# Designing a minibinder against a p15/PC4 family protein

The target was a transcriptional coactivator p15/PC4 family protein from Sphingorhabdus sp.

Target sequence: MSARTLLSYPHRGDTVLVQISEHGGKTFANFRKWYSDGNSLKPTRQGVTIPLEALPDLYAALGAYLADMAPAGLKTP

Starting binder sequence: SEFDEFMEELRELKREALSAKSRRERRLGLYAAAILMVMFWLENPPESEEEERYRIEAFREFYEELDEALRRIEEEES

Co-folded model of the target and the binder:
């Protein structure tokens, strides 16, 4: 029914909203760029919808990826 | 640079996320900030190996800051 805005980030005249919403009994985080046409905010096609419970897993996966890319161990591939 | 400006915005978003009253919302905001790094990277891929390394170092540094903040929130729950 209604979306709840968690974060709002302006970028190059557009706004990225991170919104929490429910659909089909599940809760999602929607990361999407929006623009204003002077009257209201309208969504763009630039975005992704992620199940809320997946956010901690994605966070952990990012951390593992960044640790593997650390330059300090470059001599041991 | 556009990347440096983005990193400044991310730190601002981290401060905003930490101002939320509930621990759940603070955690969600921190996770969201980390995922925004991925969105930026995919929309603005680095143009050189040197820029890629610079961004990875910056992302690692910010991720450590997020991880510390998350640990502090967990300590509140214990």
């Amino acid at each position: 029914m209604s979306a709840r805005t968690l974060l709002s980030y302006p970028h190059r005249g557009d706004t990225v909203l991170v919104q929490i919403s429910e659909h089909g009994g599940k809760t999602f985080a929607n990361f999407r760029k929006w623009y204003s046409d002077g009257n209201s905010l309208k969504p763009t096609r630039q975005g992704v919808t992620i199940p809320l419970e997946a956010l901690p897993d994605l966070y952990a996966a990012l951390g593992a990826y960044l640790a593997d890319m650390a330059p300090a161990g470059l001599k041991t591939p | 640079s556009e990347f440096d400006e983005f990193m400044e915005e991310l730190r601002e978003l981290k401060r905003e996320a930490l101002s939320a009253k509930s621990r759940r919302e603070r955690r969600l905001g921190l996770y969201a900030a980390a995922i925004l790094m991925v969105m930026f990277w995919l929309e603005n891929p680095p143009e050189s190996e040197e820029e890629e390394r610079y961004r990875i170092e910056a992302f690692r540094e910010f991720y450590e800051e997020l991880d510390e903040a998350l640990r502090r929130i967990e300590e509140e729950e214990s």

All structures and outcomes described here are computed predictions that have not been verified by experiment.

## Trial 1

Glu25Gln, Leu28His, Phe59Tyr and Tyr63Asn were made together in the binder. Its Glu25 had formed a salt bridge with target Arg4, while its Leu28 and Phe59 touched target Leu52 and Leu66, respectively. Its Tyr63 had hydrogen-bonded to the backbone of target Tyr59 and lain along that helix.

The variant scored far below the starting design and could not be placed reliably on the target. Lost hydrophobic packing was a plausible cause, but no substitution could be singled out.

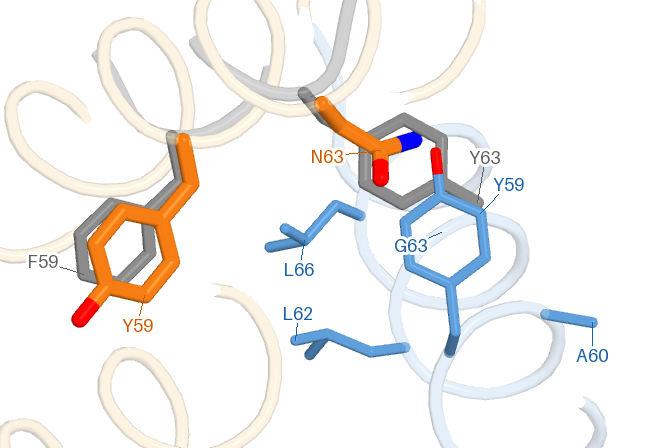
Binder Tyr63Asn and Phe59Tyr near target Tyr59, Leu62 and Leu66, with old side chains gray, new ones orange and target residues blue. Dashes in these pictures mark polar contacts in a single prediction; the discussion ignores those that don't recur across predictions.

## Trial 2

Ala32Val enlarged a residue in the binder's second helix that sat against target Leu7, Val18 and Phe31. Predicted binding was reduced. Valine kept the latter two contacts but lost the first, suggesting that a branched side chain fitted poorly.

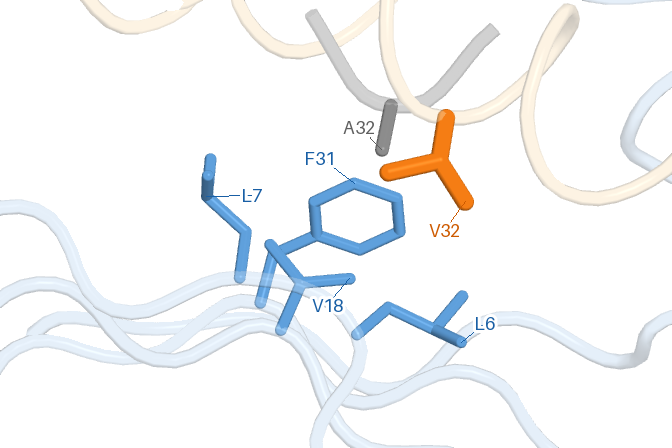
Binder Ala32Val among target Leu7, Val18 and Phe31.

## Trial 3

Leu28Met, Gly29Ala, Ala32Leu and Glu43Asp all altered the second helix. Beside the hydrophobic contacts at positions 28 and 32, binder Gly29 had grazed target Leu6 and Leu7, and binder Glu43 had paired with target Lys33.

The variant came out behind, although the salt bridge survived and binder Met28 and Leu32 reached target Ile20 and Leu55, respectively. Bulk at position 32 may again have been unfavorable.

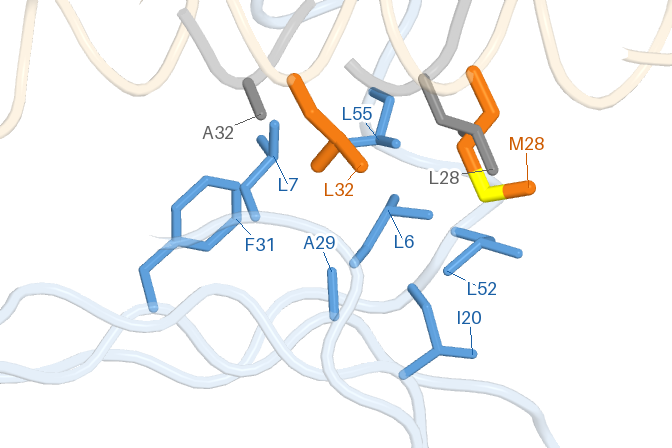
Binder Ala32Leu and Leu28Met near target Ile20, Phe31, Leu52 and Leu55.

## Trial 4

Leu36Tyr replaced a second-helix leucine in light contact with target Val16 and Phe31. The result was expected to be a weaker binder. Tyrosine rested against target Val16, but its larger, more polar side chain may have suited this hydrophobic surface less well.

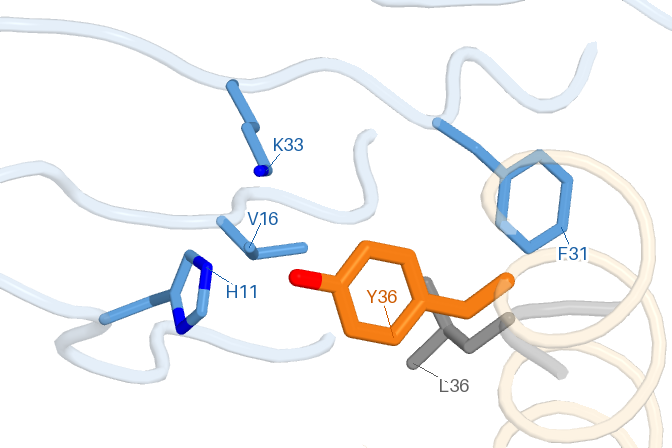
Binder Leu36Tyr beside target Val16 and Phe31.

## Trial 5

Ala17Ser changed a first-helix residue with no persistent target contact. It scored below the current lead, still the starting design. Serine only brushed target Leu7, so the contacts explained little; its lower helix propensity may have mattered.

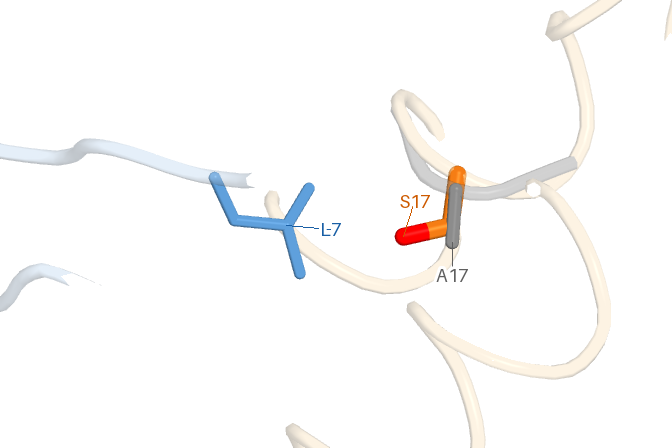
Binder Ala17Ser near target Leu7.

## Trial 6

Glu9Ile, Arg24Ile, Tyr63Gln and Leu66Phe spanned all three binder helices. The first two original residues had touched target Tyr9 and, faintly, Leu52, respectively; the other two both met target Tyr59. Predicted binding was greatly reduced, and no dependable bound arrangement emerged. Removing the ring of binder Tyr63 was one possible cause.

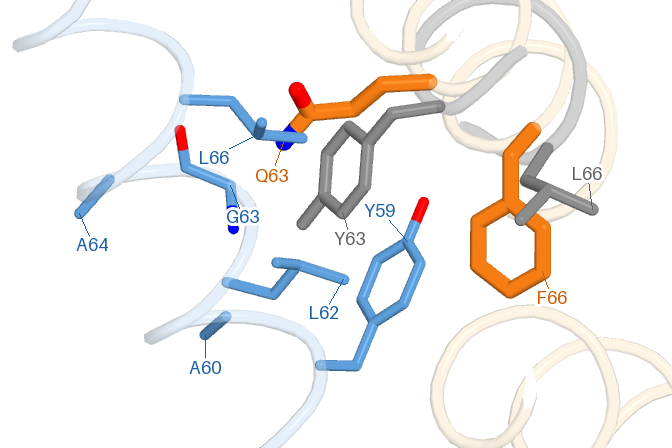
Binder Tyr63Gln and Leu66Phe, overlaid on the earlier pose, near target Tyr59, Leu62 and Leu66.

## Trial 7

Ala32Arg put a long, charged residue where alanine had met target Leu7, Val18 and Phe31. It came out behind in the prediction. Arginine lay against target Leu6 and Leu7, and the binder shifted, gaining second-helix contacts but losing first-helix contacts with target Tyr9 and Arg12. The original site probably lacked room for it.

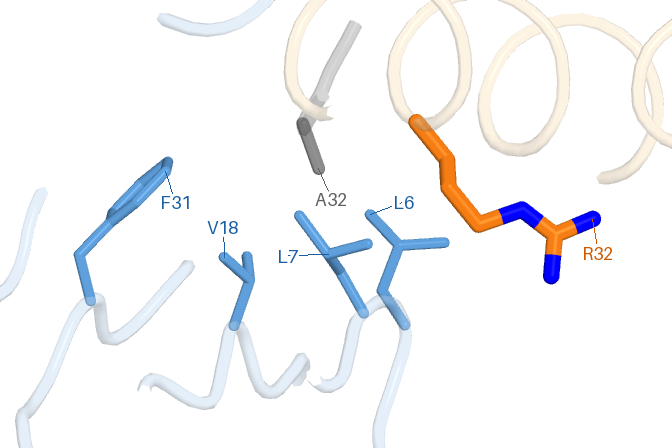
Binder Ala32Arg with target Leu6, Leu7, Val18 and Phe31.

## Trial 8

Leu70Phe altered a third-helix residue resting on target Tyr59. The variant scored below the current lead. Phenylalanine kept that contact and binder Leu28 gained one with target Ile20, so the contacts did not explain the decline.

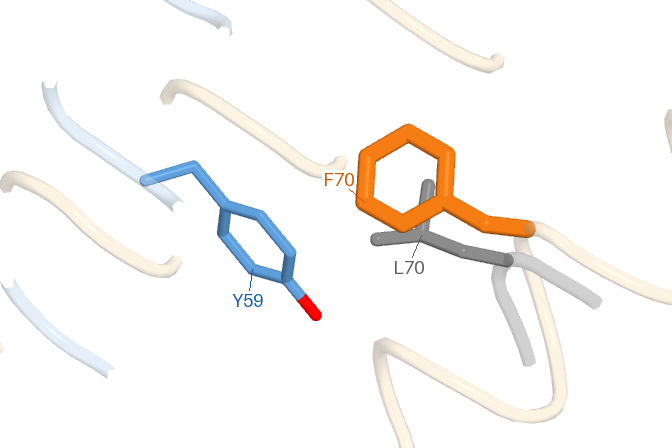
Binder Leu70Phe beside target Tyr59.

## Trial 9

Glu2Met replaced the first-helix glutamate paired with target Arg12. Predicted binding was essentially unchanged, and the substitution was not kept. Methionine made no lasting contact, suggesting that this salt bridge contributed little.

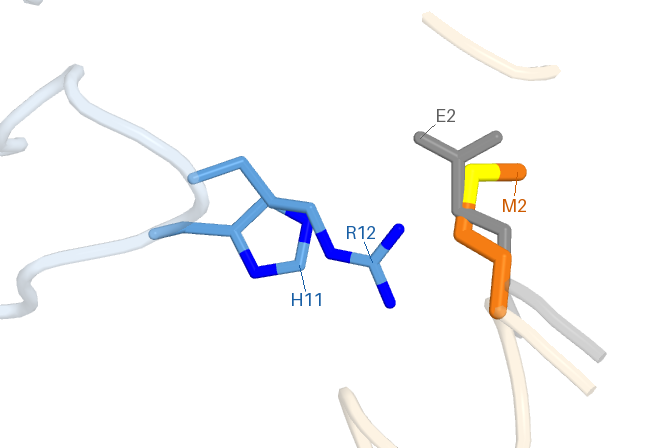
Binder Glu2Met near target His11 and Arg12.

## Trial 10

Ile56Met changed a third-helix residue that skimmed target Leu66 and Met69. It scored about level with the current lead and was set aside. Methionine settled against target Tyr65 and Leu66, while binder Arg60 lost contact with target Ala70, perhaps offsetting the gain.

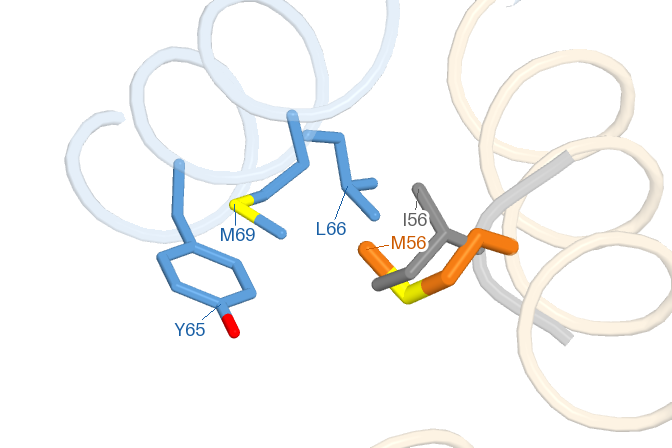
Binder Ile56Met with target Tyr65, Leu66 and Met69.

## Trial 11

Glu25Pro replaced the second-helix partner of target Arg4. A weaker binder was predicted. Proline made no sustained contact, so the missing salt bridge was a likely cause, possibly alongside backbone strain.

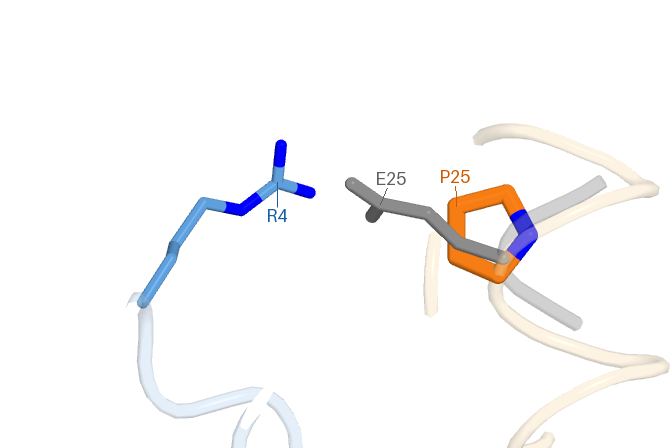
Binder Glu25Pro near target Arg4.

## Trial 12

Leu28Phe, Arg60Tyr, Leu66Tyr and Leu70Phe introduced aromatic rings. Binder Leu28 had touched target Leu52, the arginine had touched target Leu66 and Ala70, and the other two leucines had met target Tyr59.

The combination came out behind. Binder Phe28 and Tyr60 spread over more surface, but binder Tyr66 and Phe70 lost hold of target Tyr59, and binder Asp67 lost its backbone hydrogen bond to it. These losses may have outweighed the gains.

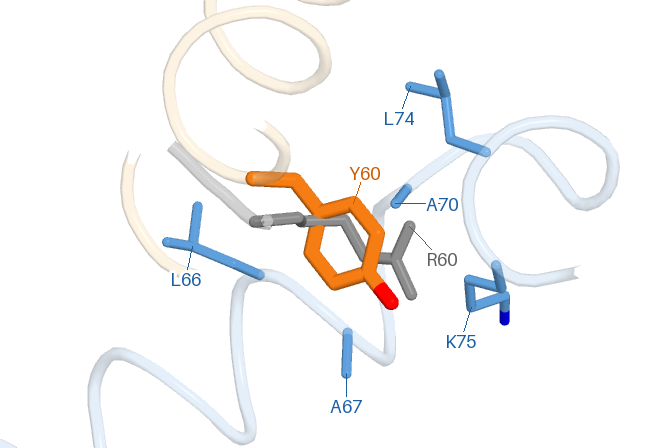
Binder Arg60Tyr with target Leu66, Ala70, Leu74 and Lys75.

## Trial 13

Glu2Thr, Tyr31Gly, Ile56Thr and Glu57Asn were combined. Binder Glu2 had paired with target Arg12, and binder Tyr31 had covered target Leu55, Pro56 and Tyr59; the others made only glancing contacts. The variant was expected to be a much weaker binder, with no trustworthy placement. Glycine at position 31 could have both removed packing and loosened the second helix.

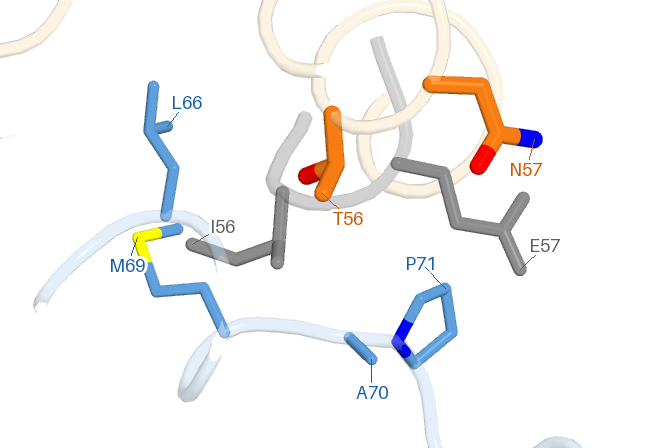
Binder Ile56Thr and Glu57Asn near target Leu66, Met69 and Pro71.

## Trial 14

Arg24Glu, Ala32Leu, Leu36Pro and Tyr63Phe changed two lightly engaged binder positions, 24 and 36, plus the alanine facing the target's strands and the tyrosine bonded to target Tyr59.

Predicted binding was reduced. Binder Phe63 preserved the ring's packing but lost the hydrogen bond, and binder Pro36 met target Tyr9. The missing hydroxyl, a proline within a helix and bulk at position 32 could each have contributed.

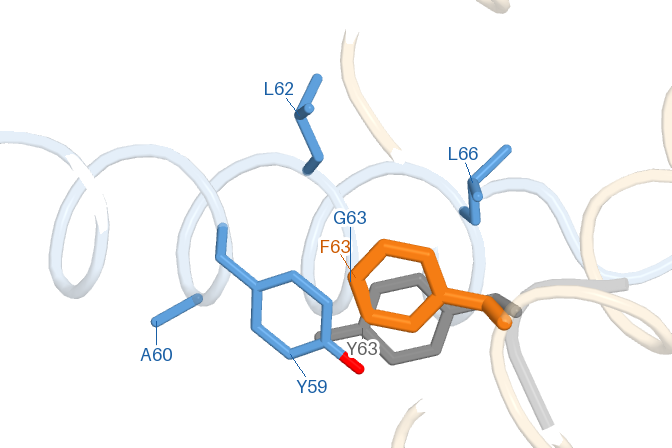
Binder Tyr63Phe beside target Tyr59, Leu62, Gly63 and Leu66.

## Trial 15

Glu16Gln exchanged acid for amide at a first-helix position without stable target contact. The variant scored above the starting design and became the current lead.

Glutamine hydrogen-bonded to the backbone of target Ser8, and binder Glu25, Ile35 and Leu36 gained packing. Unlike a carboxylate, an amide can donate a hydrogen bond to a backbone carbonyl, which probably suited this strand.

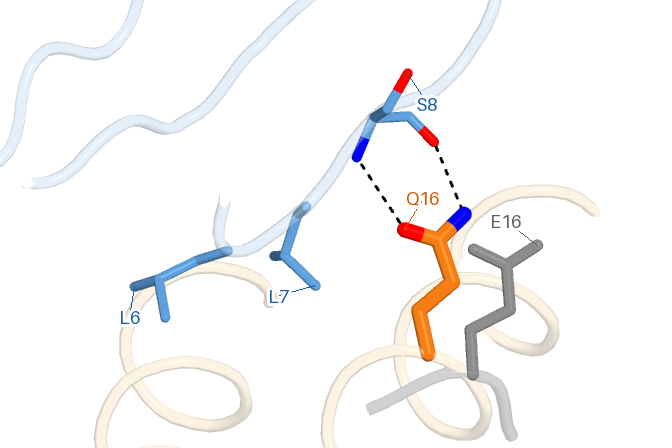
Binder Glu16Gln near target Leu6, Leu7 and Ser8.

## Trial 16

Glu25Asp shortened the side chain that lay against target Arg4 in a salt bridge. Predicted binding improved, and the substitution joined Gln16 in the current lead. Aspartate kept the bridge and touched target Leu6, suggesting that the shorter acid fitted more snugly.

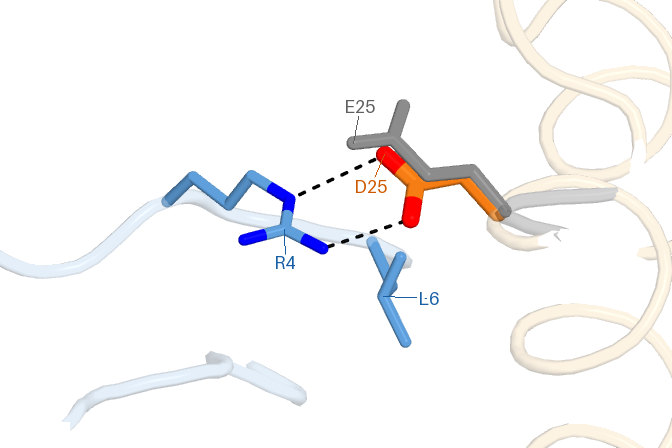
Binder Glu25Asp with target Arg4 and Leu6.

## Trial 17

Gln16Arg, Ala17Val, Asp25Glu and Tyr63Phe replaced residues that had contacted target Ser8, Leu7 (faintly), Arg4 and Tyr59, respectively. The variant came out far behind the current lead, and its position on the target was uncertain. Undoing both earlier gains while removing the tyrosine hydroxyl may have accounted for this.

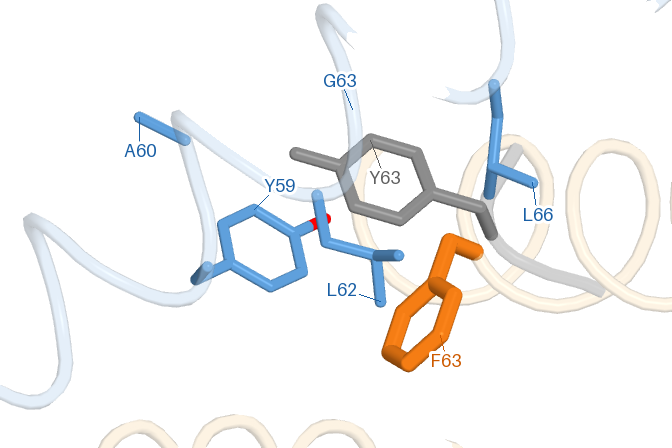
Binder Tyr63Phe, overlaid on the earlier pose, near target Tyr59, Leu62 and Leu66.

## Trial 18

Glu9Ser, Ala20His, Glu52Arg and Tyr54Arg were introduced together. Of the original residues, only binder Glu9 had consistently touched the target, at Tyr9 and Pro10. The result was expected to be a stronger binder, and all four were kept.

From the loop after the first helix, binder His20 lay against target Leu6 and hydrogen-bonded to its backbone. Binder Ser9 still touched target Tyr9, binder Arg52 grazed target Tyr65 and Met69, and binder Arg54 stayed clear. Histidine seemed the likeliest contributor, but was not tested alone.

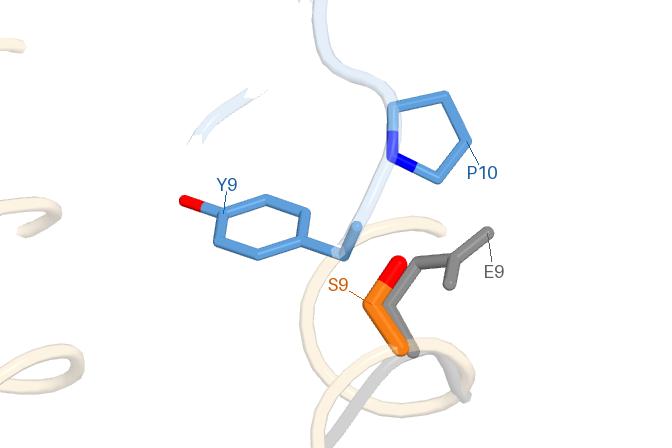
Binder Glu9Ser beside target Tyr9 and Pro10.

## The final design

The best design carried Glu9Ser, Glu16Gln, Ala20His, Glu25Asp, Glu52Arg and Tyr54Arg. It scored far above the starting design, and its interface was predicted with confidence.

Final binder sequence: SEFDEFMESLRELKRQALSHKSRRDRRLGLYAAAILMVMFWLENPPESEEERRRRIEAFREFYEELDEALRRIEEEES

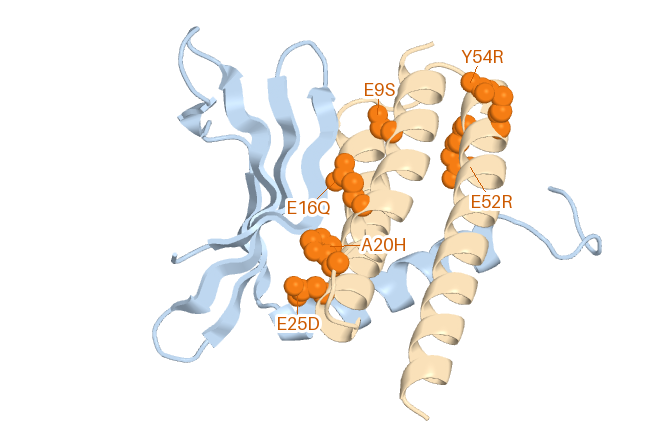
The final complex, with the target pale blue, the binder pale orange and side chains that differ from the start as orange spheres.

## What this target wants from a binder

The predictions favored a hydrophobic second-helix face, with binder Leu28, Tyr31, Ala32, Ile35, Leu36, Val38 and Met39 spanning the target's strands and helical surface. Position 32 did best with a small side chain. On the third helix, binder Tyr63 supplied both ring packing and a hydrogen bond, joining binder Leu66, Asp67 and Leu70 around target Tyr59. Every variant replacing Tyr63 fell behind, though always with other substitutions present.

Along the target strand from Arg4 to Ser8, the predictions favored polar partners: glutamine at binder position 16, a short acid at 25 and, less certainly, histidine at 20. The salt bridge from position 2 appeared dispensable. They disfavored bulk at 32, tyrosine at 36, phenylalanine at 70, serine at 17 and proline at 25. Extra packing alone was an unreliable guide to stronger predicted binding; the gains accompanied well-placed polar groups around an intact hydrophobic center.